User: The target is a DUF5615 family PIN-like protein from Longimicrobium sp.

Target sequence: MRVLLDEQIDQRLRKRFGDEFEVRAVLEVGWAGLKNGALLRAAEREYDVFVTMDRGIPHQQNIPNFQLGIVVVRAKSNRFVDLSLLVPQIEAALRVSKPGTVVYASADGPA

Starting nanobody, numbered sequentially: QVQLQESGGGLVQPGGSLRLSCAASGTIVSISYLGWYRQAPGKERELVASILSNGGVIYAESVEGRFTISRDNVKNTLYLQMNSLKPEDTAMYYCRDEDSGSWGQGTQVTVSS

The predicted pose of the binder on its target:
């Protein structure tokens, strides 16, 4: 499964995923600064799932029209230590992701 | 082998609430990665919500903010609190043990005016 991490996600997280995931970051592929629509159109050609912390994407983009699954991570912060704790949830979300859908992953239930 | 039994489905008006339960039993009880799925007529079964052993949660966008998954480890029971129900939530709801792939038999939820 080919996974693209949005630029706000610490790219060191790439190395925390299991071997079934081929993980890249927006920065390393040279797509930093693309607007979300252009970014998602570029990503759907080469990736299966896009992982982001931007909760606005599902409201701003017509996700069902993309050949790309979206995982929205809801974390305490974007710091590496905080995101690393969510890797199990992110991996679970990746396994259930489907093209044109959005799945939310977070540490705890609502509080 | 894990056995799963759902309950709590029914007929409810739009805007209403239901709480689904899934009782888990069996000879081997592992730390559970449990989920709720649903299937409407003519559609594929889809994820609703999952809860991991570490307490982390996953929600489909269509239910995020309206549904709450929870677990009682003492009773080995998974719950789904369903608020602000809509006609499009009408489906057969299934509990799944994500580790074994075992399914419950389902409970029907019908949301109609």
């Amino acid at each position: 499964m080919r996974v693209l991490l949005d630029e706000q996600i610490d790219q060191r997280l790439r190395k925390r995923f299991g071997d079934e995931f081929e993980v890249r970051a927006v920065l390393e592929v040279g797509w930093a600064g693309l607007k979300n629509g252009a970014l998602l159109r570029a990503a759907e050609r080469e990736y299966d799932v896009f992982v982001t912390m931007d909760r606005g994407i599902p409201h701003q983009q017509n996700i069902p029209n993309f050949q790309l699954g979206i995982v929205v991570v809801r974390a305490k912060s974007n710091r590496f230590v905080d995101l690393s704790l969510l890797v199990p949830q992110i991996e679970a979300a990746l396994r259930v992701s489907k093209p044109g859908t959005v799945v939310y992953a977070s540490a705890d239930g609502p509080a | 082998q894990v056995q799963l039994q759902e309950s709590g489905g029914g007929l409810v008006q739009p805007g209403g609430s239901l709480r689904l339960s899934c009782a888990a039993s069996g000879t081997i009880v592992s730390i559970s990665y449990l989920g709720w799925y649903r299937q409407a007529p003519g559609k594929e079964r889809e994820l609703v919500a999952s809860i991991l052993s570490n307490g982390g949660v996953i929600y489909a966008e269509s239910v995020e903010g309206r549904f709450t998954i929870s677990r009682d480890n003492v009773k080995n029971t998974l719950y789904l609190q369903m608020n602000s129900l809509k006609p499009e939530d009408t489906a057969m709801y299934y509990c799944r043990d994500e580790d074994s792939g075992s399914w419950g038999q389902g409970t029907q939820v019908t949301v109609s005016s």

All structures and binding outcomes here are computed predictions, not measurements.

What does L52T+N54Q do?

Reply: Predicted affinity falls sharply. In the starting nanobody's CDR2, Leu52 packs against the target's Pro88, Gln89 and Ala92, and Asn54 hydrogen-bonds to Gln89. The mutant has no reliable pose, and either change could be responsible.

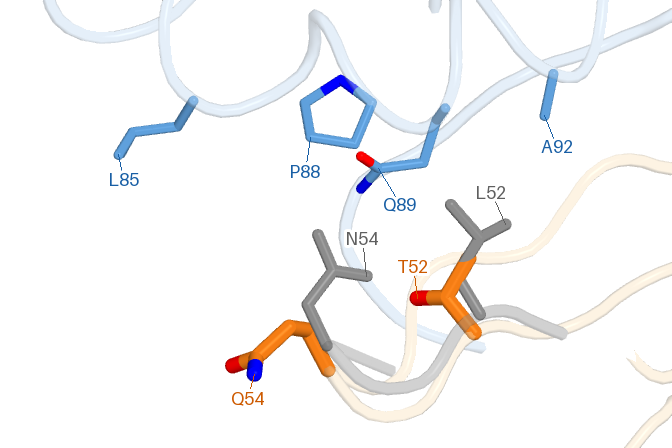
L52T+N54Q overlaid on the earlier pose near Pro88, Gln89 and Ala92, with old side chains gray, new ones orange and target residues blue. Throughout, dashed lines are the polar contacts of just the one model drawn; the discussion ignores those that don't recur across predictions.

User: What about G55Y?

Reply: It brings a steep fall in predicted affinity. Gly55 in CDR2 only grazes the target's Ala107 and Gly109, and the tyrosine mutant cannot be placed with confidence. The loop may need glycine's small size or flexibility.

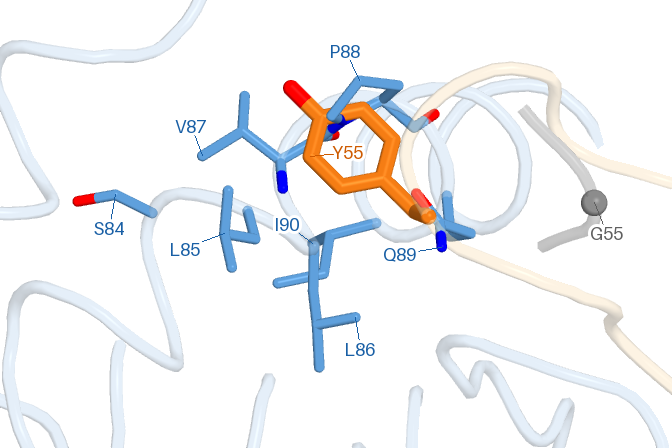
G55Y overlaid on the earlier pose near target Leu85, Pro88 and Gln89.

User: And N54I?

Reply: Predicted affinity drops far below the starting design's. Isoleucine's side chain cannot make asparagine's hydrogen bond to the target's Gln89, though with no dependable pose the cause is uncertain.

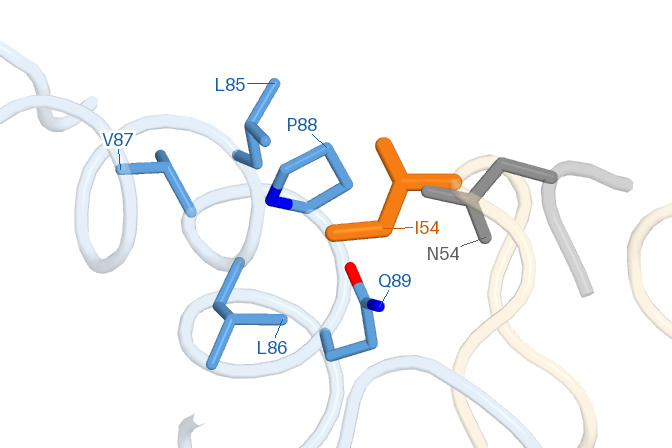
N54I overlaid on the earlier pose near target Leu85, Pro88 and Gln89.

User: How does Y59K fare?

Reply: Predicted affinity rises, making this the running best. Like tyrosine, lysine at this CDR2 position forms a backbone hydrogen bond with the target's Tyr104. The gains lie elsewhere: the binder's Leu47 now packs against Val103, and its Ile58 against Gln89 and Ala105, suggesting a closer fit.

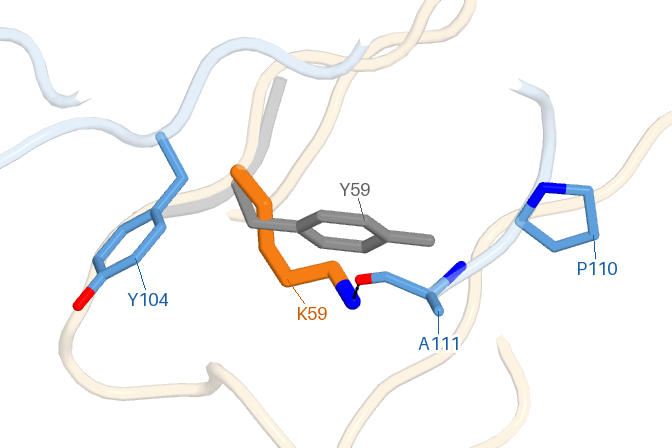
Y59K beside target Tyr104, Pro110 and Ala111.

User: What happens with N54F?

Reply: Predicted affinity falls a long way. A bulky, nonpolar ring replaces the amide that bonds to the target's Gln89 and may not suit the site, but no trustworthy pose emerges.

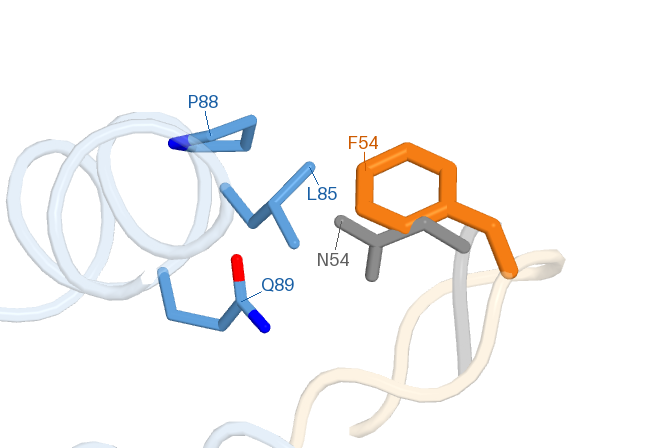
N54F overlaid on the earlier pose near target Leu85, Pro88 and Gln89.

User: And L52Y+V57I?

Reply: The pair sharply lowers predicted affinity. In the running best, Leu52 rests on the target's helix at Pro88, while Val57 in CDR2 pairs its backbone with the target's Ser106 and packs on Gly109. Either larger side chain could cause crowding, and the mutant's pose is uncertain.

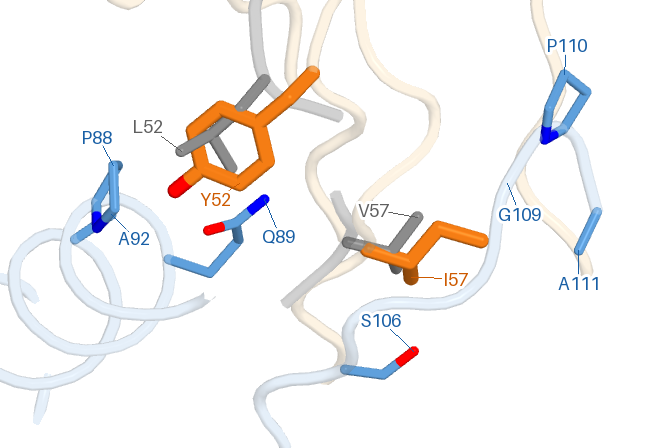
L52Y+V57I near target Pro88, Gln89, Ser106 and Gly109.

User: What does N54Q+K59L give?

Reply: A large fall in predicted affinity. Glutamine lengthens the side chain that bonds to the target's Gln89, and leucine removes the charge beside its Tyr104. There is no convincing pose, and the two effects cannot be separated.

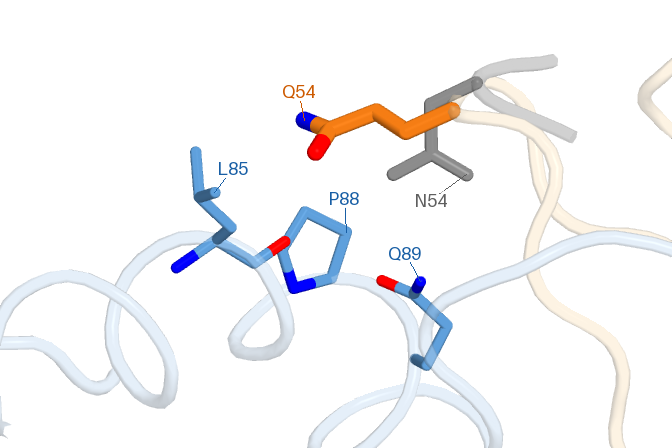
N54Q overlaid on the earlier pose near target Leu85, Pro88 and Gln89.

User: How about V57T?

Reply: Predicted affinity rises, and V57T joins Y59K in the running best. Threonine keeps valine's branched shape and the backbone bond to the target's Ser106 while adding a hydroxyl. Packing on Gly109 disappears, as does that of the binder's Thr68 on Pro110, so the contacts do not explain the gain.

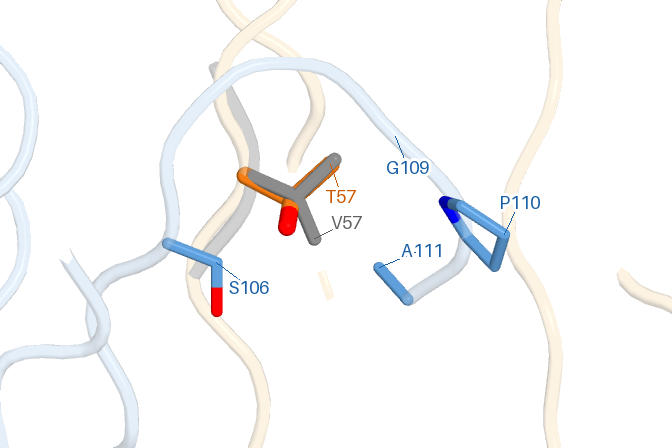
V57T beside target Ser106, Gly109 and Pro110.

User: What is the result of L52I?

Reply: Predicted affinity plunges, and no pose is well supported. Isoleucine is as hydrophobic as leucine but branches nearer the backbone, so shape probably matters against the target's Pro88, Gln89 and Ala92.

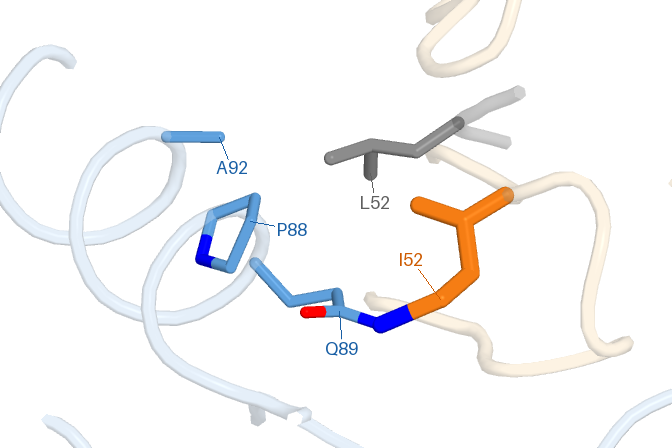
L52I beside target Pro88, Gln89 and Ala92.

User: And N54G?

Reply: Predicted affinity falls heavily. Glycine removes the side chain that reaches the target's Gln89, leaving no reliable pose. Since isoleucine and phenylalanine also fare badly, excess bulk cannot be the whole explanation.

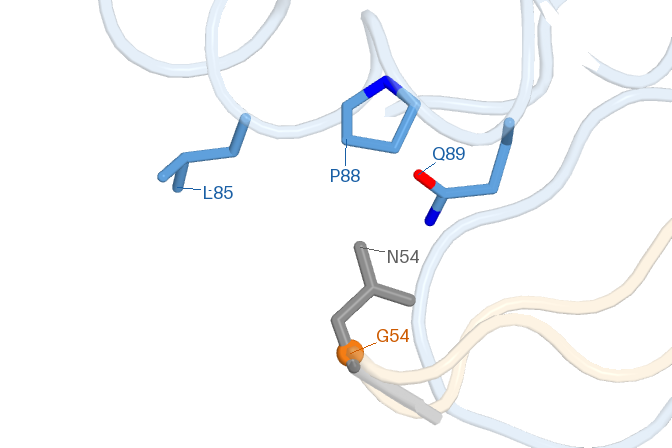
N54G overlaid on the earlier pose near target Leu85, Pro88 and Gln89.

User: What about Y33E+K59W?

Reply: Predicted affinity rises, and both changes enter the running best. Position 33 in CDR1 only brushes the target's Ala92, before and after. Trp59 gives up lysine's hydrogen bond to the target's Ala111 backbone, keeps the backbone bond to Tyr104, and spreads its broad ring across Arg74, Tyr104, Ser106, Gly109 and Pro110.

The binder's Thr57 now bonds to the Asp108 backbone and packs on Asp108 and Gly109, while its Glu64 stops packing on Tyr104. Asn54 loses its bond to Gln89, so that bond alone may not explain the preference for asparagine. This mutant cannot divide the credit between its two changes.

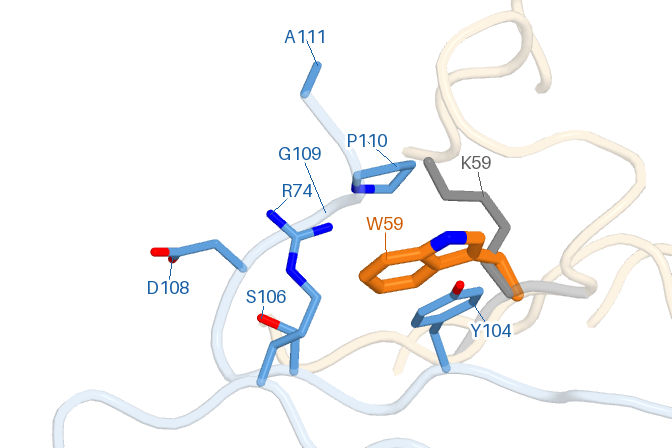
K59W among target Arg74, Tyr104, Ser106, Gly109 and Pro110.

User: How does W59Y compare?

Reply: Predicted affinity falls steeply, with no dependable pose. Tyrosine's smaller ring presumably cannot cover the target from Arg74 to Pro110 as tryptophan does. This single change shows that Trp59 matters in the running best.

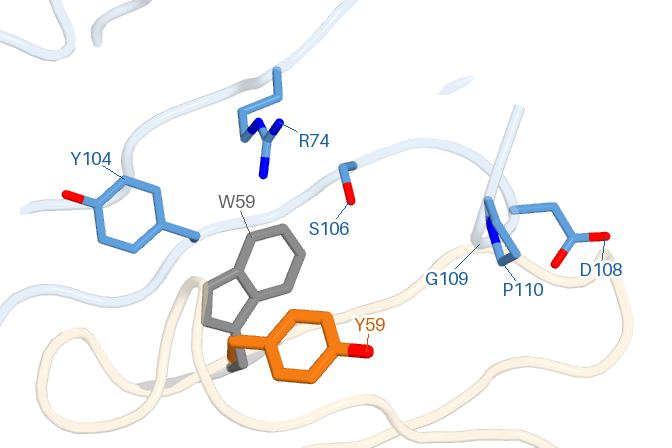
W59Y among target Arg74, Tyr104 and Pro110.

User: And G55A+G56F?

Reply: There is a large drop in predicted affinity. Both CDR2 glycines lightly touch the target, Gly55 at Ala107 and Asp108, and Gly56 at Gln89, Ser106 and Ala107. Either added side chain might distort the loop, but the pose is too uncertain to tell.

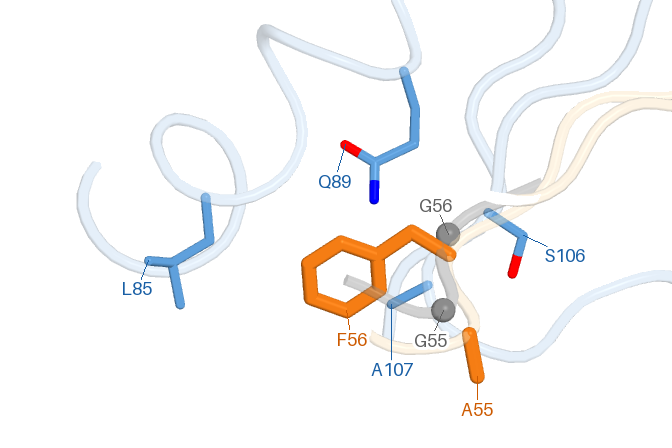
G55A+G56F near target Gln89, Ser106 and Ala107.

User: What does L52T do by itself?

Reply: It greatly lowers predicted affinity. Leu52 packs on the target's Pro88 and Gln89, whereas the shorter, polar threonine merely grazes Gln89. The binder's Gly56 gains a backbone bond with Ala107, but its Thr57 stops packing on Asp108. The new bond apparently cannot offset the lost packing.

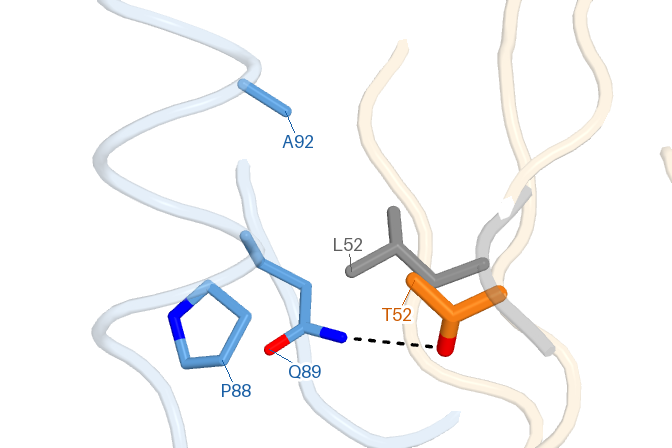
L52T beside target Pro88, Gln89 and Ala92.

User: And G56F by itself?

Reply: Predicted affinity falls sharply. The ring gains packing on the target's Leu86, Gln89 and Ala107, but the binder's Leu52 no longer packs on Pro88 or Gln89, and its Thr57 loses the bond to Asp108. The added bulk seems to displace its neighbors.

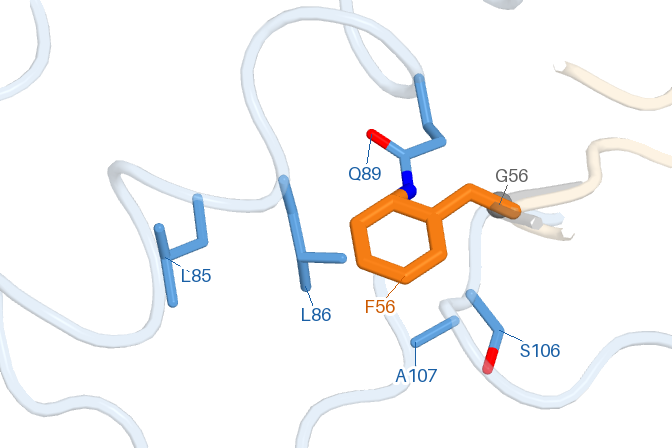
G56F beside target Leu86, Gln89 and Ala107.

User: What about G56D?

Reply: Predicted affinity ends up far lower. Aspartate adds a charged side chain where glycine just touches the target's Gln89, Ser106 and Ala107. No pose is reliable, but even modest bulk may be unwelcome here.

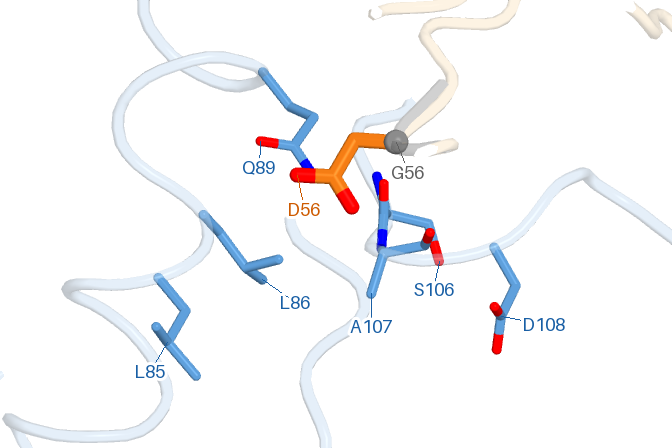
G56D overlaid on the earlier pose near target Gln89, Ala107 and Asp108.

User: How does T57V+W59Y fare?

Reply: Predicted affinity falls a long way, and the pose is unresolved. The pair removes the hydroxyl beside the target's Asp108 and the broad ring on its Tyr104 and Pro110. What remains is the starting design plus Y33E, so that change alone cannot sustain the gains.

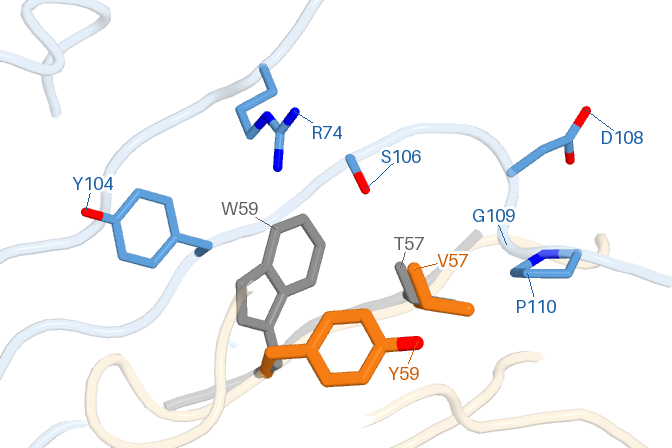
T57V+W59Y near target Tyr104, Asp108 and Pro110.

User: And G56Y?

Reply: Predicted affinity drops steeply. Tyrosine puts a large ring at glycine's site by the target's Gln89 and Ala107. Crowding is plausible, as with phenylalanine, though there is no trustworthy pose to confirm it.

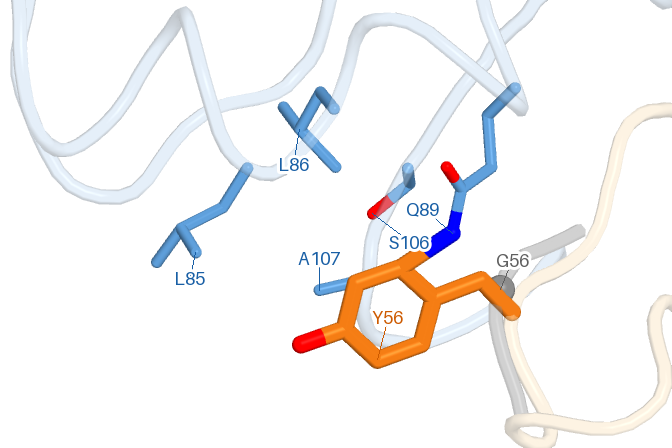
G56Y beside target Leu86, Gln89 and Ala107.

User: What happens with G56L?

Reply: The fall in predicted affinity is large. Leucine packs on the target's Leu86, Gln89 and Ala107. The binder's Thr57 gains a hydrogen bond from its backbone to Gln89, but loses its bond to Asp108 and its packing on Asp108 and Gly109. A side chain at 56 again appears to disrupt neighboring contacts.

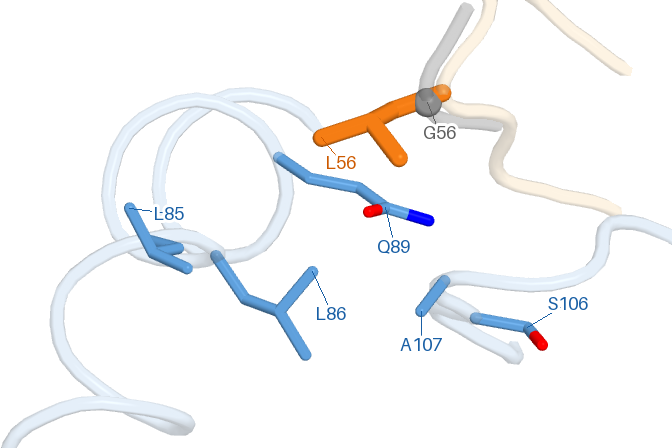
G56L beside target Leu86, Gln89 and Ala107.

User: Which design is best overall?

Reply: The one carrying Y33E+V57T+Y59W relative to the start. Its predicted affinity is far higher, and its interface is modelled with confidence.

Final sequence: QVQLQESGGGLVQPGGSLRLSCAASGTIVSISELGWYRQAPGKERELVASILSNGGTIWAESVEGRFTISRDNVKNTLYLQMNSLKPEDTAMYYCRDEDSGSWGQGTQVTVSS

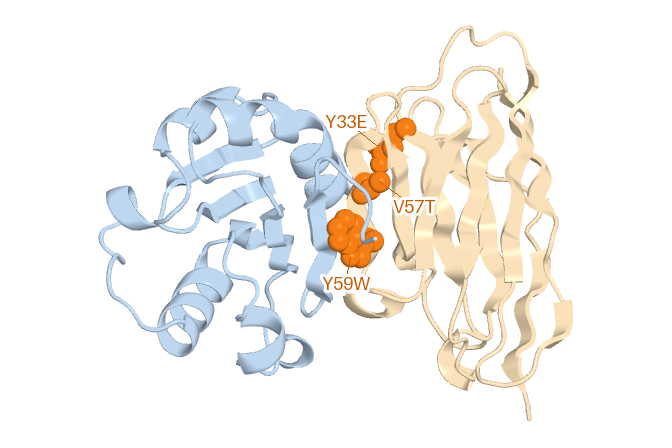
The final complex, with the target pale blue, the binder pale orange and the changed side chains as orange spheres.

User: What does this target want from a binder?

Reply: The predictions favor backbone pairing along the target's strand, with the binder's Glu61, Trp59 and Thr57 bonding to Val102, Tyr104 and Ser106 respectively. They favor tryptophan's broad ring at 59, small polar threonine at 57, and leucine at 52 against the target's Pro88 and Gln89.

Several supporting contacts are untested by changes. The binder's Ile58, Leu47 and Tyr37 supply nonpolar packing across the target's Ala92, Ala93, Val96 and Val103, while its Glu44 and Glu64 form salt bridges with Lys98 and Arg74. Glu33 has no demonstrated benefit of its own.

The predictions also favor keeping the binder's Asn54, Gly55 and Gly56, despite their sparse contacts. They argue against replacing Leu52, even with isoleucine, returning Trp59 to tyrosine, or adding side chains at those glycines, since even the new packing at 56 comes with losses next door.